# Editing a minibinder against FliJ

The target is the flagellar FliJ protein from Bacillaceae.

Target sequence: MAGTAAFSRILHVRENEKKNAQKTYQKSIDIFEEVATQLYSLLRKKETAEQSYEEYLQQTIPIDKIRGQLTYIEKLNHQIVELQRDVQKARNEMDANHERLNNAHVEVKKFEKIMEHRQEKSREMTKKHENESMDNISIQQYLSRKPGD

Starting binder, 88 residues: MSERDRRLFRLLRRARRRLLFIFPASGAGSAPAEEALAIVDELLERVARGDSGDPREDRELERAARRVARSDNADEALAILRAFPRSQ

Predicted structure:
């Protein structure tokens, strides 16, 4: 009985660890979606800026405006490179948290099997004790008969 | 937003997340994934506005969104999504 209470506490801890790993994994998916969406938006902005630059070259446009557009495109390129690193980091974190969740799940299942096995052994020991008691009764009944003269 | 619209929005969000997962390997590299993302974004906006189609079109869209959410292939996802009309 004391052992059962201790194992129940341990199972509860393992289930909470799995629950927390689930929450962390979901948060990392949300983070990945956020940074990937930002990257997609910047790539579209860069595409638009490059199209505008090509249009400026076909028109009579002040050189200051052309230089401003090139500066803007270079700024977008720098931001895109940094954001690509953030996306890879977020993907790596999401993959790591997925593995942690899988491991937490396995630990819950391992411990559930250990508890089931211990409970089965306890029932088997009780059953063995009952059978030995019955066997002793049968032996005693046989031995209580008088030996033949 | 109706219960059907909420379900559609949720399924399209899942599909969008999958496409984003496929897409980031290269900023220059996946025109099919980029087009597929644009289609999903249009569909999300349409559902958010309440401009849902008839029940048959919505069921077909639900099935398509589920297929895209399970896809490993941007070309396959794009082919599935191109079957749906786009707003202008």
């Amino acid at each position: 009985m004391a052992g059962t209470a201790a194992f129940s506490r341990i199972l509860h801890v393992r289930e909470n660890e799995k629950k927390n790993a689930q929450k962390t994994y979901q948060k990392s998916i949300d983070i990945f979606e956020e940074v990937a969406t930002q990257l997609y938006s910047l790539l579209r902005k860069k595409e638009t800026a490059e199209q505008s630059y090509e249009e400026y070259l076909q028109q009579t446009i002040p050189i200051d405006k052309i230089r401003g557009q090139l500066t803007y495109i270079e700024k977008l390129n720098h931001q895109i490179v940094e954001l690509q690193r953030d996306v890879q980091k977020a993907r790596n974190e999401m993959d790591a948290n997925h593995e942690r969740l899988n491991n937490a799940h396995v630990e819950v299942k391992k411990f559930e099997k250990i508890m089931e096995h211990r409970q089965e052994k306890s029932r088997e020991m009780t059953k063995k004790h009952e059978n030995e008691s019955m066997d002793n009764i049968s032996i005693q009944q046989y031995l209580s008969r008088k030996p033949g003269d | 937003m109706s219960e059907r619209d909420r379900r559609l929005f949720r399924l399209l969000r899942r599909a969008r997340r999958r496409l984003l997962f496929i897409f980031p390997a290269s900023g220059a590299g996946s025109a099919p994934a980029e087009e597929a993302l644009a289609i999903v974004d249009e569909l999300l906006e349409r559902v958010a506005r309440g401009d849902s189609g008839d029940p048959r079109e919505d069921r077909e869209l639900e099935r398509a969104a589920r297929r895209v959410a399970r896809s490993d292939n941007a070309d396959e996802a794009l082919a599935i999504l191109r079957a749906f009309p786009r707003s202008q």

All structures and binding outcomes here are computed predictions, with no experimental measurement behind them.

## Step 1: Arg17→Lys/Leu20→Phe

In the binder's first helix, Arg17 forms a salt bridge with target Glu33, and Leu20 rests against target Ala36. Relative to the starting design, this pair of edits is predicted to weaken the association greatly. The variant cannot be placed reliably on the target. Lysine's shorter reach or phenylalanine's bulk could be responsible.

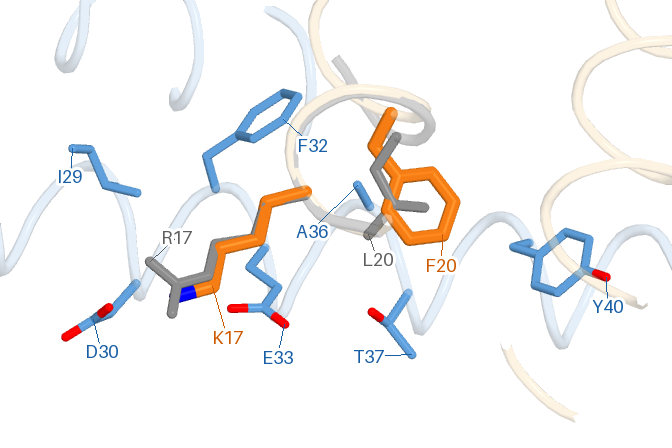
Arg17→Lys/Leu20→Phe is overlaid on the starting pose near target Glu33 and Ala36, with old side chains gray, new ones orange and target residues blue. Only one of the repeated predictions is pictured each time, with dashes for its possible hydrogen bonds; the text goes by what most predictions agree on, which may be fewer bonds.

## Step 2: Arg13→Tyr/Phe21→Met

Binder Arg13 also pairs with target Glu33. Further along the helix, Phe21 contacts target Phe32, Arg91 and Met94, and its backbone hydrogen-bonds to Arg91. The variant's affinity is estimated to be far lower than that of the current lead, still the starting design. No dependable binding geometry emerges, perhaps because a charge pair and an aromatic ring disappear together.

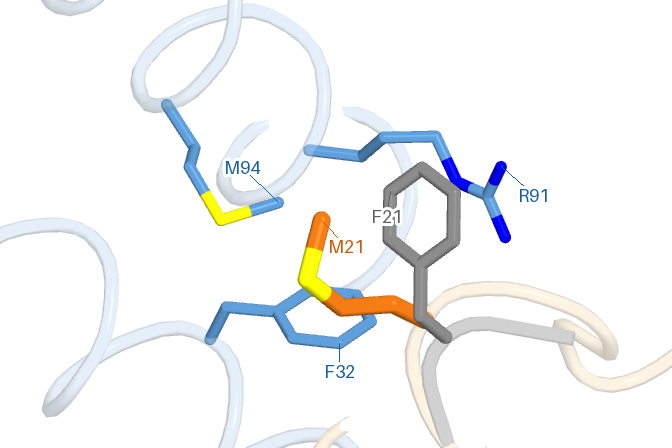
Phe21→Met is overlaid on the starting pose beside target Phe32, Arg91 and Met94.

## Step 3: Arg16→Leu/Gly27→Tyr

Binder Arg16 forms a salt bridge with target Glu33 and a hydrogen bond with Thr37, while Gly27, in the binder's loop, has no lasting contact. Against the current lead, the variant likely loses heavily on predicted binding. Its placement is uncertain. Leucine cannot reproduce arginine's polar bonds, and tyrosine may also restrict the loop.

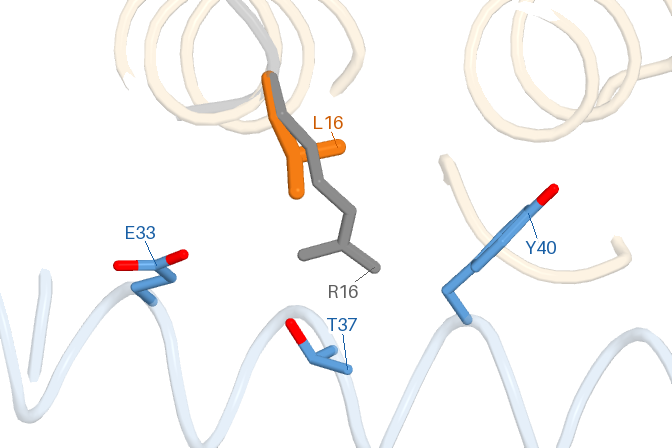
Arg16→Leu is overlaid on the starting pose near target Glu33, Thr37 and Tyr40.

## Step 4: Arg13→Tyr/Phe21→Trp

The edits replace the binder's Arg13, a partner of target Glu33, and Phe21, which lies against target Phe32, Arg91 and Met94. The variant is expected to lose much of its affinity. Again no clear pose appears. Arg13→Tyr is shared with step 2, which casts suspicion on the missing charge without clearing either replacement at 21.

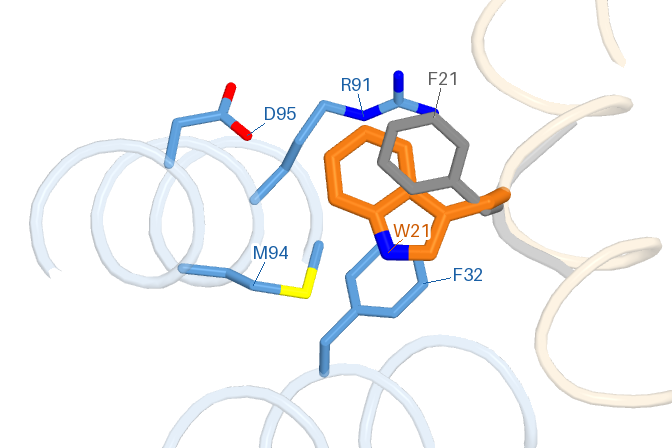
Phe21→Trp is overlaid on the starting pose among target Phe32, Arg91, Met94 and Asp95.

## Step 5: Arg13→Phe/Leu20→Tyr

Aromatic rings replace binder Arg13, paired with target Glu33, and Leu20, next to target Ala36. The combination is predicted to be highly detrimental to binding. With no trustworthy pose, the cause is open: phenylalanine cannot form the salt bridge, and tyrosine may crowd the helix against Ala36.

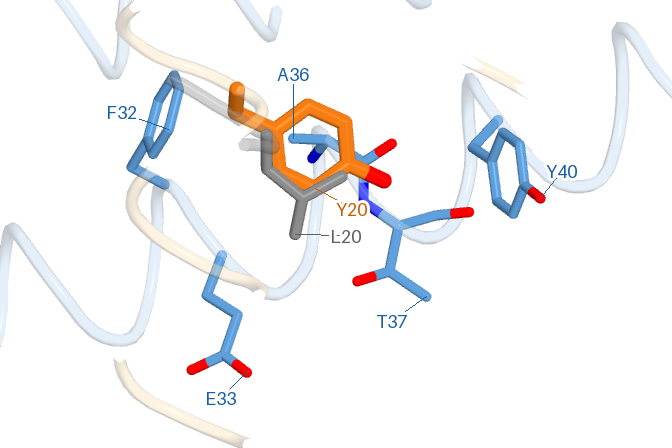
Leu20→Tyr is overlaid on the starting pose near target Phe32, Ala36 and Tyr40.

## Step 6: Arg16→Tyr/Leu20→Ile

Binder Arg16 bonds to target Glu33 and Thr37, and Leu20 meets target Ala36. In the model, these edits sharply weaken the association, and the binder's position is unresolved. Isoleucine preserves leucine's size, so the lost arginine is the more obvious suspect, although branching near the backbone could matter too.

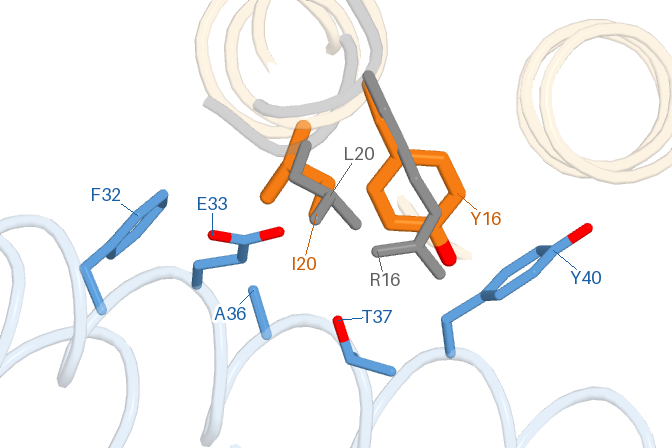
Arg16→Tyr/Leu20→Ile is overlaid on the starting pose near target Glu33, Ala36 and Thr37.

## Step 7: Glu34→Met/Leu37→Ile

In the binder's second helix, Glu34 only grazes target Tyr40, while Leu37 sits against it. The variant's affinity is estimated to be higher than that of the current lead, and both edits are carried forward.

Met34 lies along target Tyr40, Leu43, Arg44 and Glu47, Ile37 keeps the Tyr40 contact, and binder Ser26 gains a backbone hydrogen bond to target Gln84. Flexible, nonpolar methionine plausibly suits the ring, the leucine and the hydrocarbon stems of the charged residues, but neither edit is tested alone.

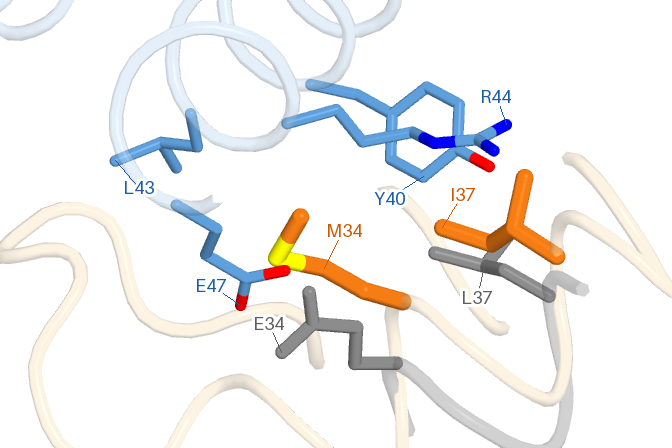
Glu34→Met/Leu37→Ile is shown with target Tyr40, Leu43, Arg44 and Glu47.

## Step 8: Arg16→Leu/Arg17→His

In the current lead, binder Arg16 hydrogen-bonds to target Thr37, and Arg17 touches target Ile29 and forms a salt bridge with Glu33. The variant likely loses by a wide margin on computed binding, and it finds no convincing pose. Leucine and the mostly neutral histidine probably substitute poorly for long, positive side chains beside a glutamate.

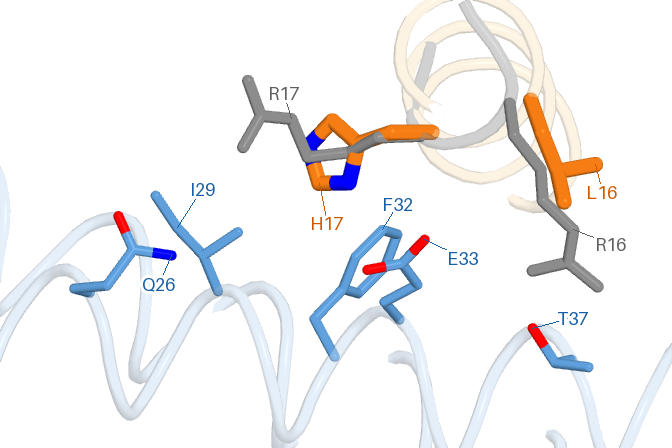
Arg16→Leu/Arg17→His is shown with target Ile29, Glu33 and Thr37.

## Step 9: Pro24→Val

Binder Pro24, late in the first helix, has no persistent target contact in the current lead. The valine variant is expected to gain affinity and becomes the lead.

Val24 nestles against target Phe32 and Val87, and binder Phe23 now reaches target Leu39. Backbone hydrogen bonds are lost from binder Phe21 to target Arg91, and from binder Ala25 and Ser26 to target Gln84. Better nonpolar packing appears to outweigh them, and removing proline may also relax the helix.

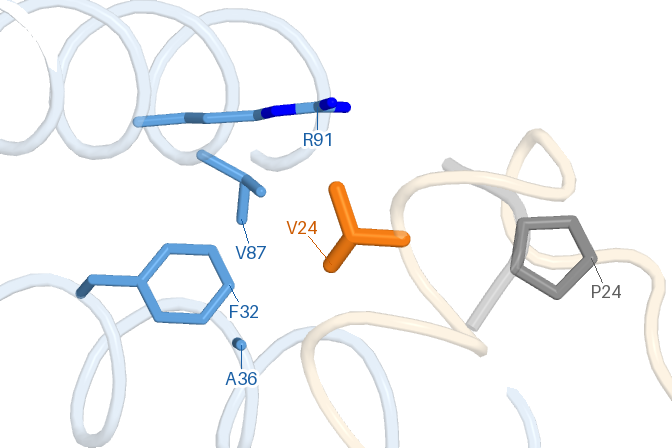
Pro24→Val is shown with target Phe32, Ala36, Val87 and Arg91.

## Step 10: Arg16→Lys/Asp41→Glu

Binder Arg16 hydrogen-bonds to target Thr37, and Asp41, in the second helix, brushes target Tyr40. Together the edits are predicted to be detrimental to binding. Lys16 only skims target Glu33 and Thr37, Glu41 has marginal contact with Thr37 and Tyr40, and binder Phe23 loses target Leu39. Both charges are conserved, so side-chain geometry probably matters.

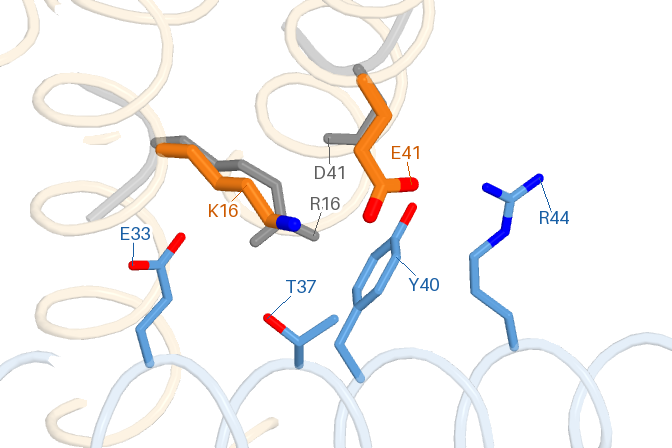
Arg16→Lys/Asp41→Glu is shown with target Glu33, Thr37, Tyr40 and Arg44.

## Step 11: Arg16→Lys

Here only the binder's hydrogen-bond partner for target Thr37 changes. Relative to the current lead, the edit weakens the modelled association. Lys16 stays near Thr37 without making the bond. Positive charge alone seems insufficient: arginine's longer reach and broad guanidinium group probably supply the needed geometry.

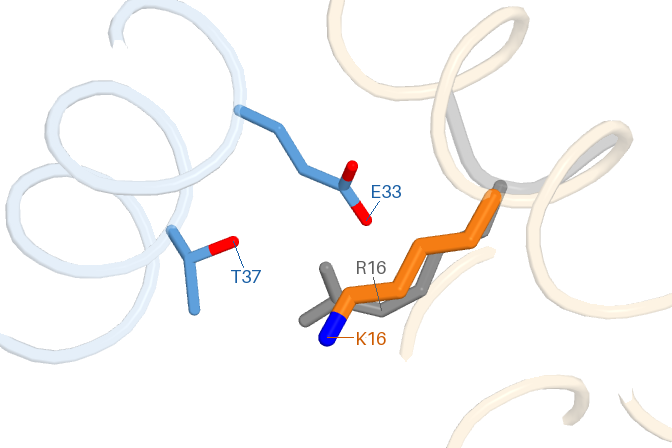
Arg16→Lys is shown with target Glu33 and Thr37.

## Step 12: Phe21→Leu

Binder Phe21 contacts target Phe32, Arg91 and Met94. The variant's affinity is estimated to be close to that of the current lead, which stays unchanged. Leu21 retains Phe32 and Arg91 but gives up Met94, suggesting that neither an aromatic ring nor the Met94 contact is essential.

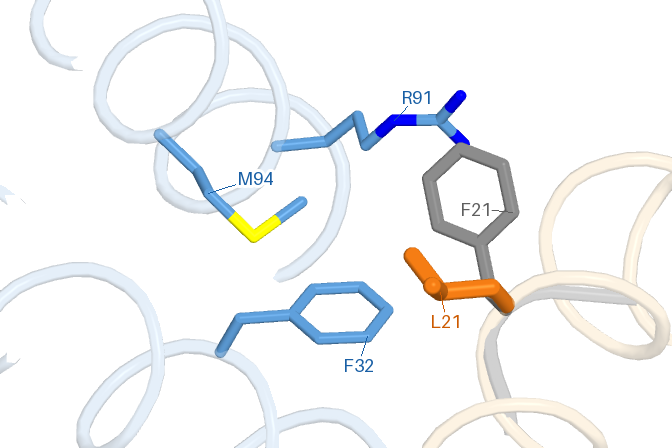
Phe21→Leu is shown with target Phe32, Arg91 and Met94.

## Step 13: Phe21→Leu/Phe23→Leu

Binder Phe21 faces target Phe32, Arg91 and Met94, while Phe23 lies against target Leu39, Tyr40 and Leu43. Against the current lead, the pair likely wins on predicted binding, and both edits are kept.

Leu21 holds Phe32 and Arg91, Leu23 holds Tyr40 and Leu43, and binder Leu20 gains target Phe32. Since Phe21→Leu alone makes little difference, the benefit seems to come from Phe23→Leu, by itself or in combination. Smaller side chains may let the helix settle more snugly, even without the Leu39 and Met94 contacts.

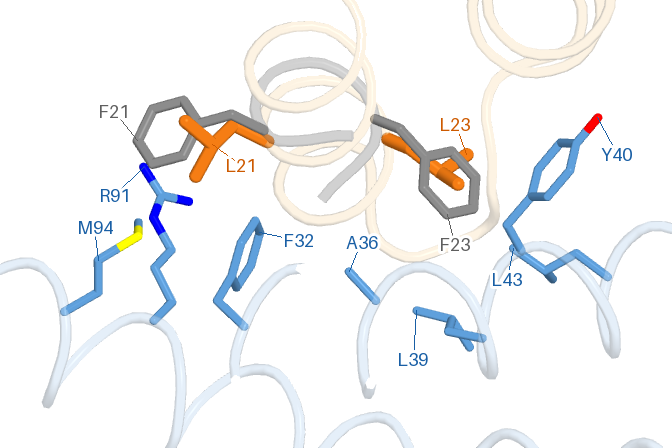
Phe21→Leu/Phe23→Leu is shown with target Phe32, Leu39, Tyr40, Leu43, Arg91 and Met94.

## Step 14: Val24→His/Met34→Glu

Binder Val24 contacts target Phe32 and Val87, and Met34 covers target Tyr40, Leu43 and Arg44. The variant is expected to lose affinity, so the lead stands.

His24 touches Val87 and target Gln88 but leaves Phe32, which binder Arg17 now contacts. Glu34 keeps only Tyr40 and brings its negative charge near target Glu47. Poorer nonpolar packing and charge repulsion may both contribute.

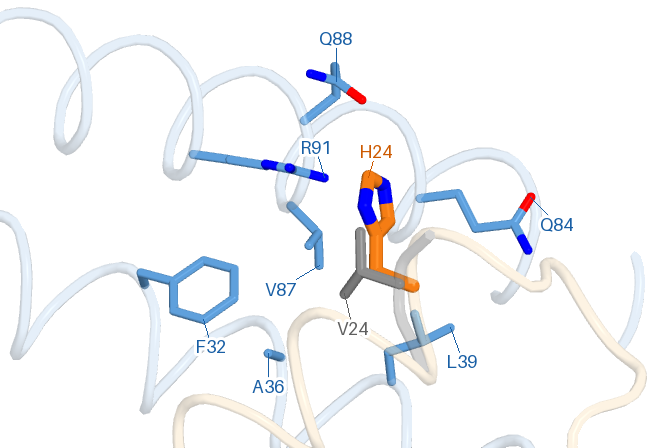
Val24→His is shown with target Phe32, Val87 and Gln88.

## Step 15: Ala38→Gln

Binder Ala38, in the second helix, makes only glancing contact with target Tyr40 and Arg44. The edit is predicted to be about neutral for binding and is not kept. Gln38 engages those residues just as lightly, suggesting a peripheral position with room to spare.

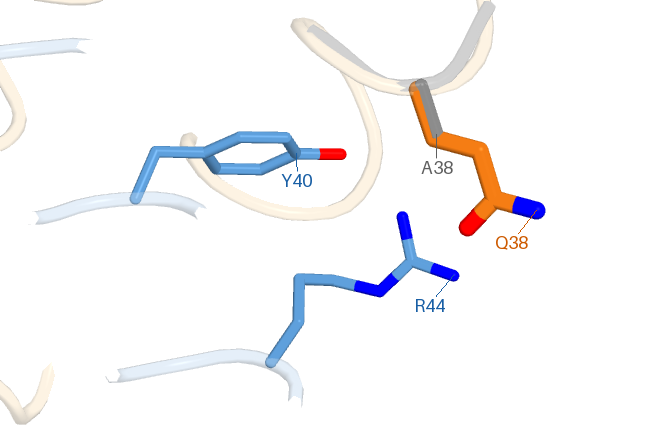
Ala38→Gln is shown with target Tyr40 and Arg44.

## Step 16: Gly27→Leu/Met34→Trp

In the current lead, binder Gly27 makes a backbone hydrogen bond to target Gln84, and Met34 lies across target Tyr40, Leu43 and Arg44. The edits are predicted to weaken the association greatly.

Leu27 loses the hydrogen bond. Trp34 contacts Leu43, Arg44 and target Glu47 but loses Tyr40, and binder Leu23 parts from Leu43. The loop may need glycine's flexibility, or the rigid indole may displace neighboring packing; the two effects cannot be separated.

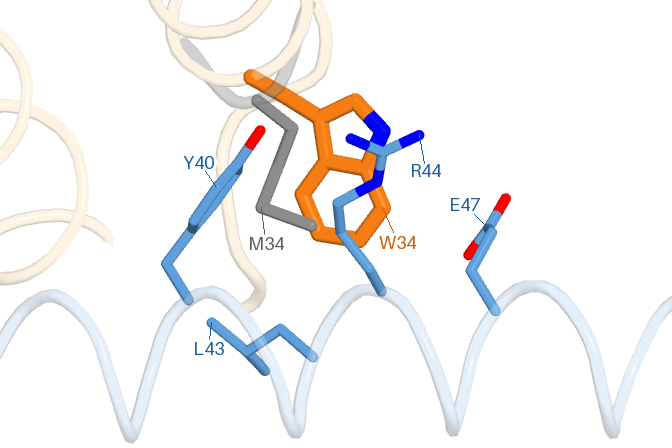
Met34→Trp is shown with target Tyr40, Leu43, Arg44 and Glu47.

## What the predictions favor against FliJ

The best design comes from step 13 and carries Phe21→Leu/Phe23→Leu/Pro24→Val/Glu34→Met/Leu37→Ile. It is predicted to bind far better than the starting design, with a confidently modelled interface.

Final binder: MSERDRRLFRLLRRARRRLLLILVASGAGSAPAMEAIAIVDELLERVARGDSGDPREDRELERAARRVARSDNADEALAILRAFPRSQ

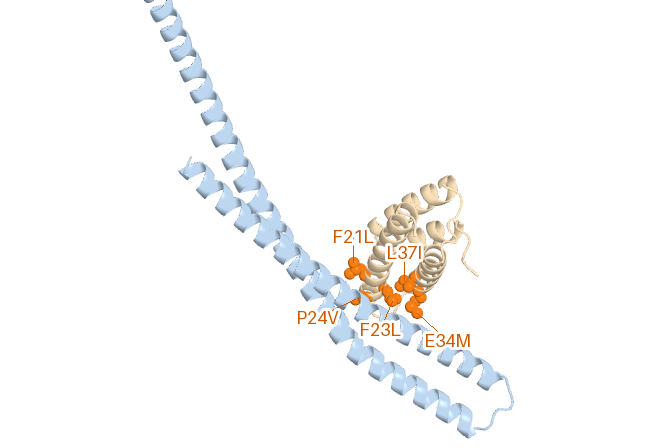
The final complex shows the target in pale blue, the binder in pale orange and the side chains that differ from the start as orange spheres.

At the polar part of the site, the predictions favor arginines at binder positions 13, 16 and 17, facing target Glu33, Thr37 and Ile29. Every variant that replaces one fares worse, though only Arg16 is tested alone, and there even lysine falls short.

For the nonpolar part, they favor medium-sized aliphatic side chains. Binder Leu20, Leu21 and Val24 gather around target Phe32, also reaching Ala36, Arg91 and Val87, respectively. Binder Leu23, Met34 and Ile37 share target Tyr40, with Leu23 and Met34 extending to Leu43. Binder Gly27 bonds through its backbone to target Gln84, while position 38 accepts alanine or glutamine.

Proline at binder position 24 is best avoided. Paired edits also warn, less certainly, against aromatic rings at 20, histidine at 24, large side chains at 27, and either tryptophan or a negative charge at 34, close to target Glu47.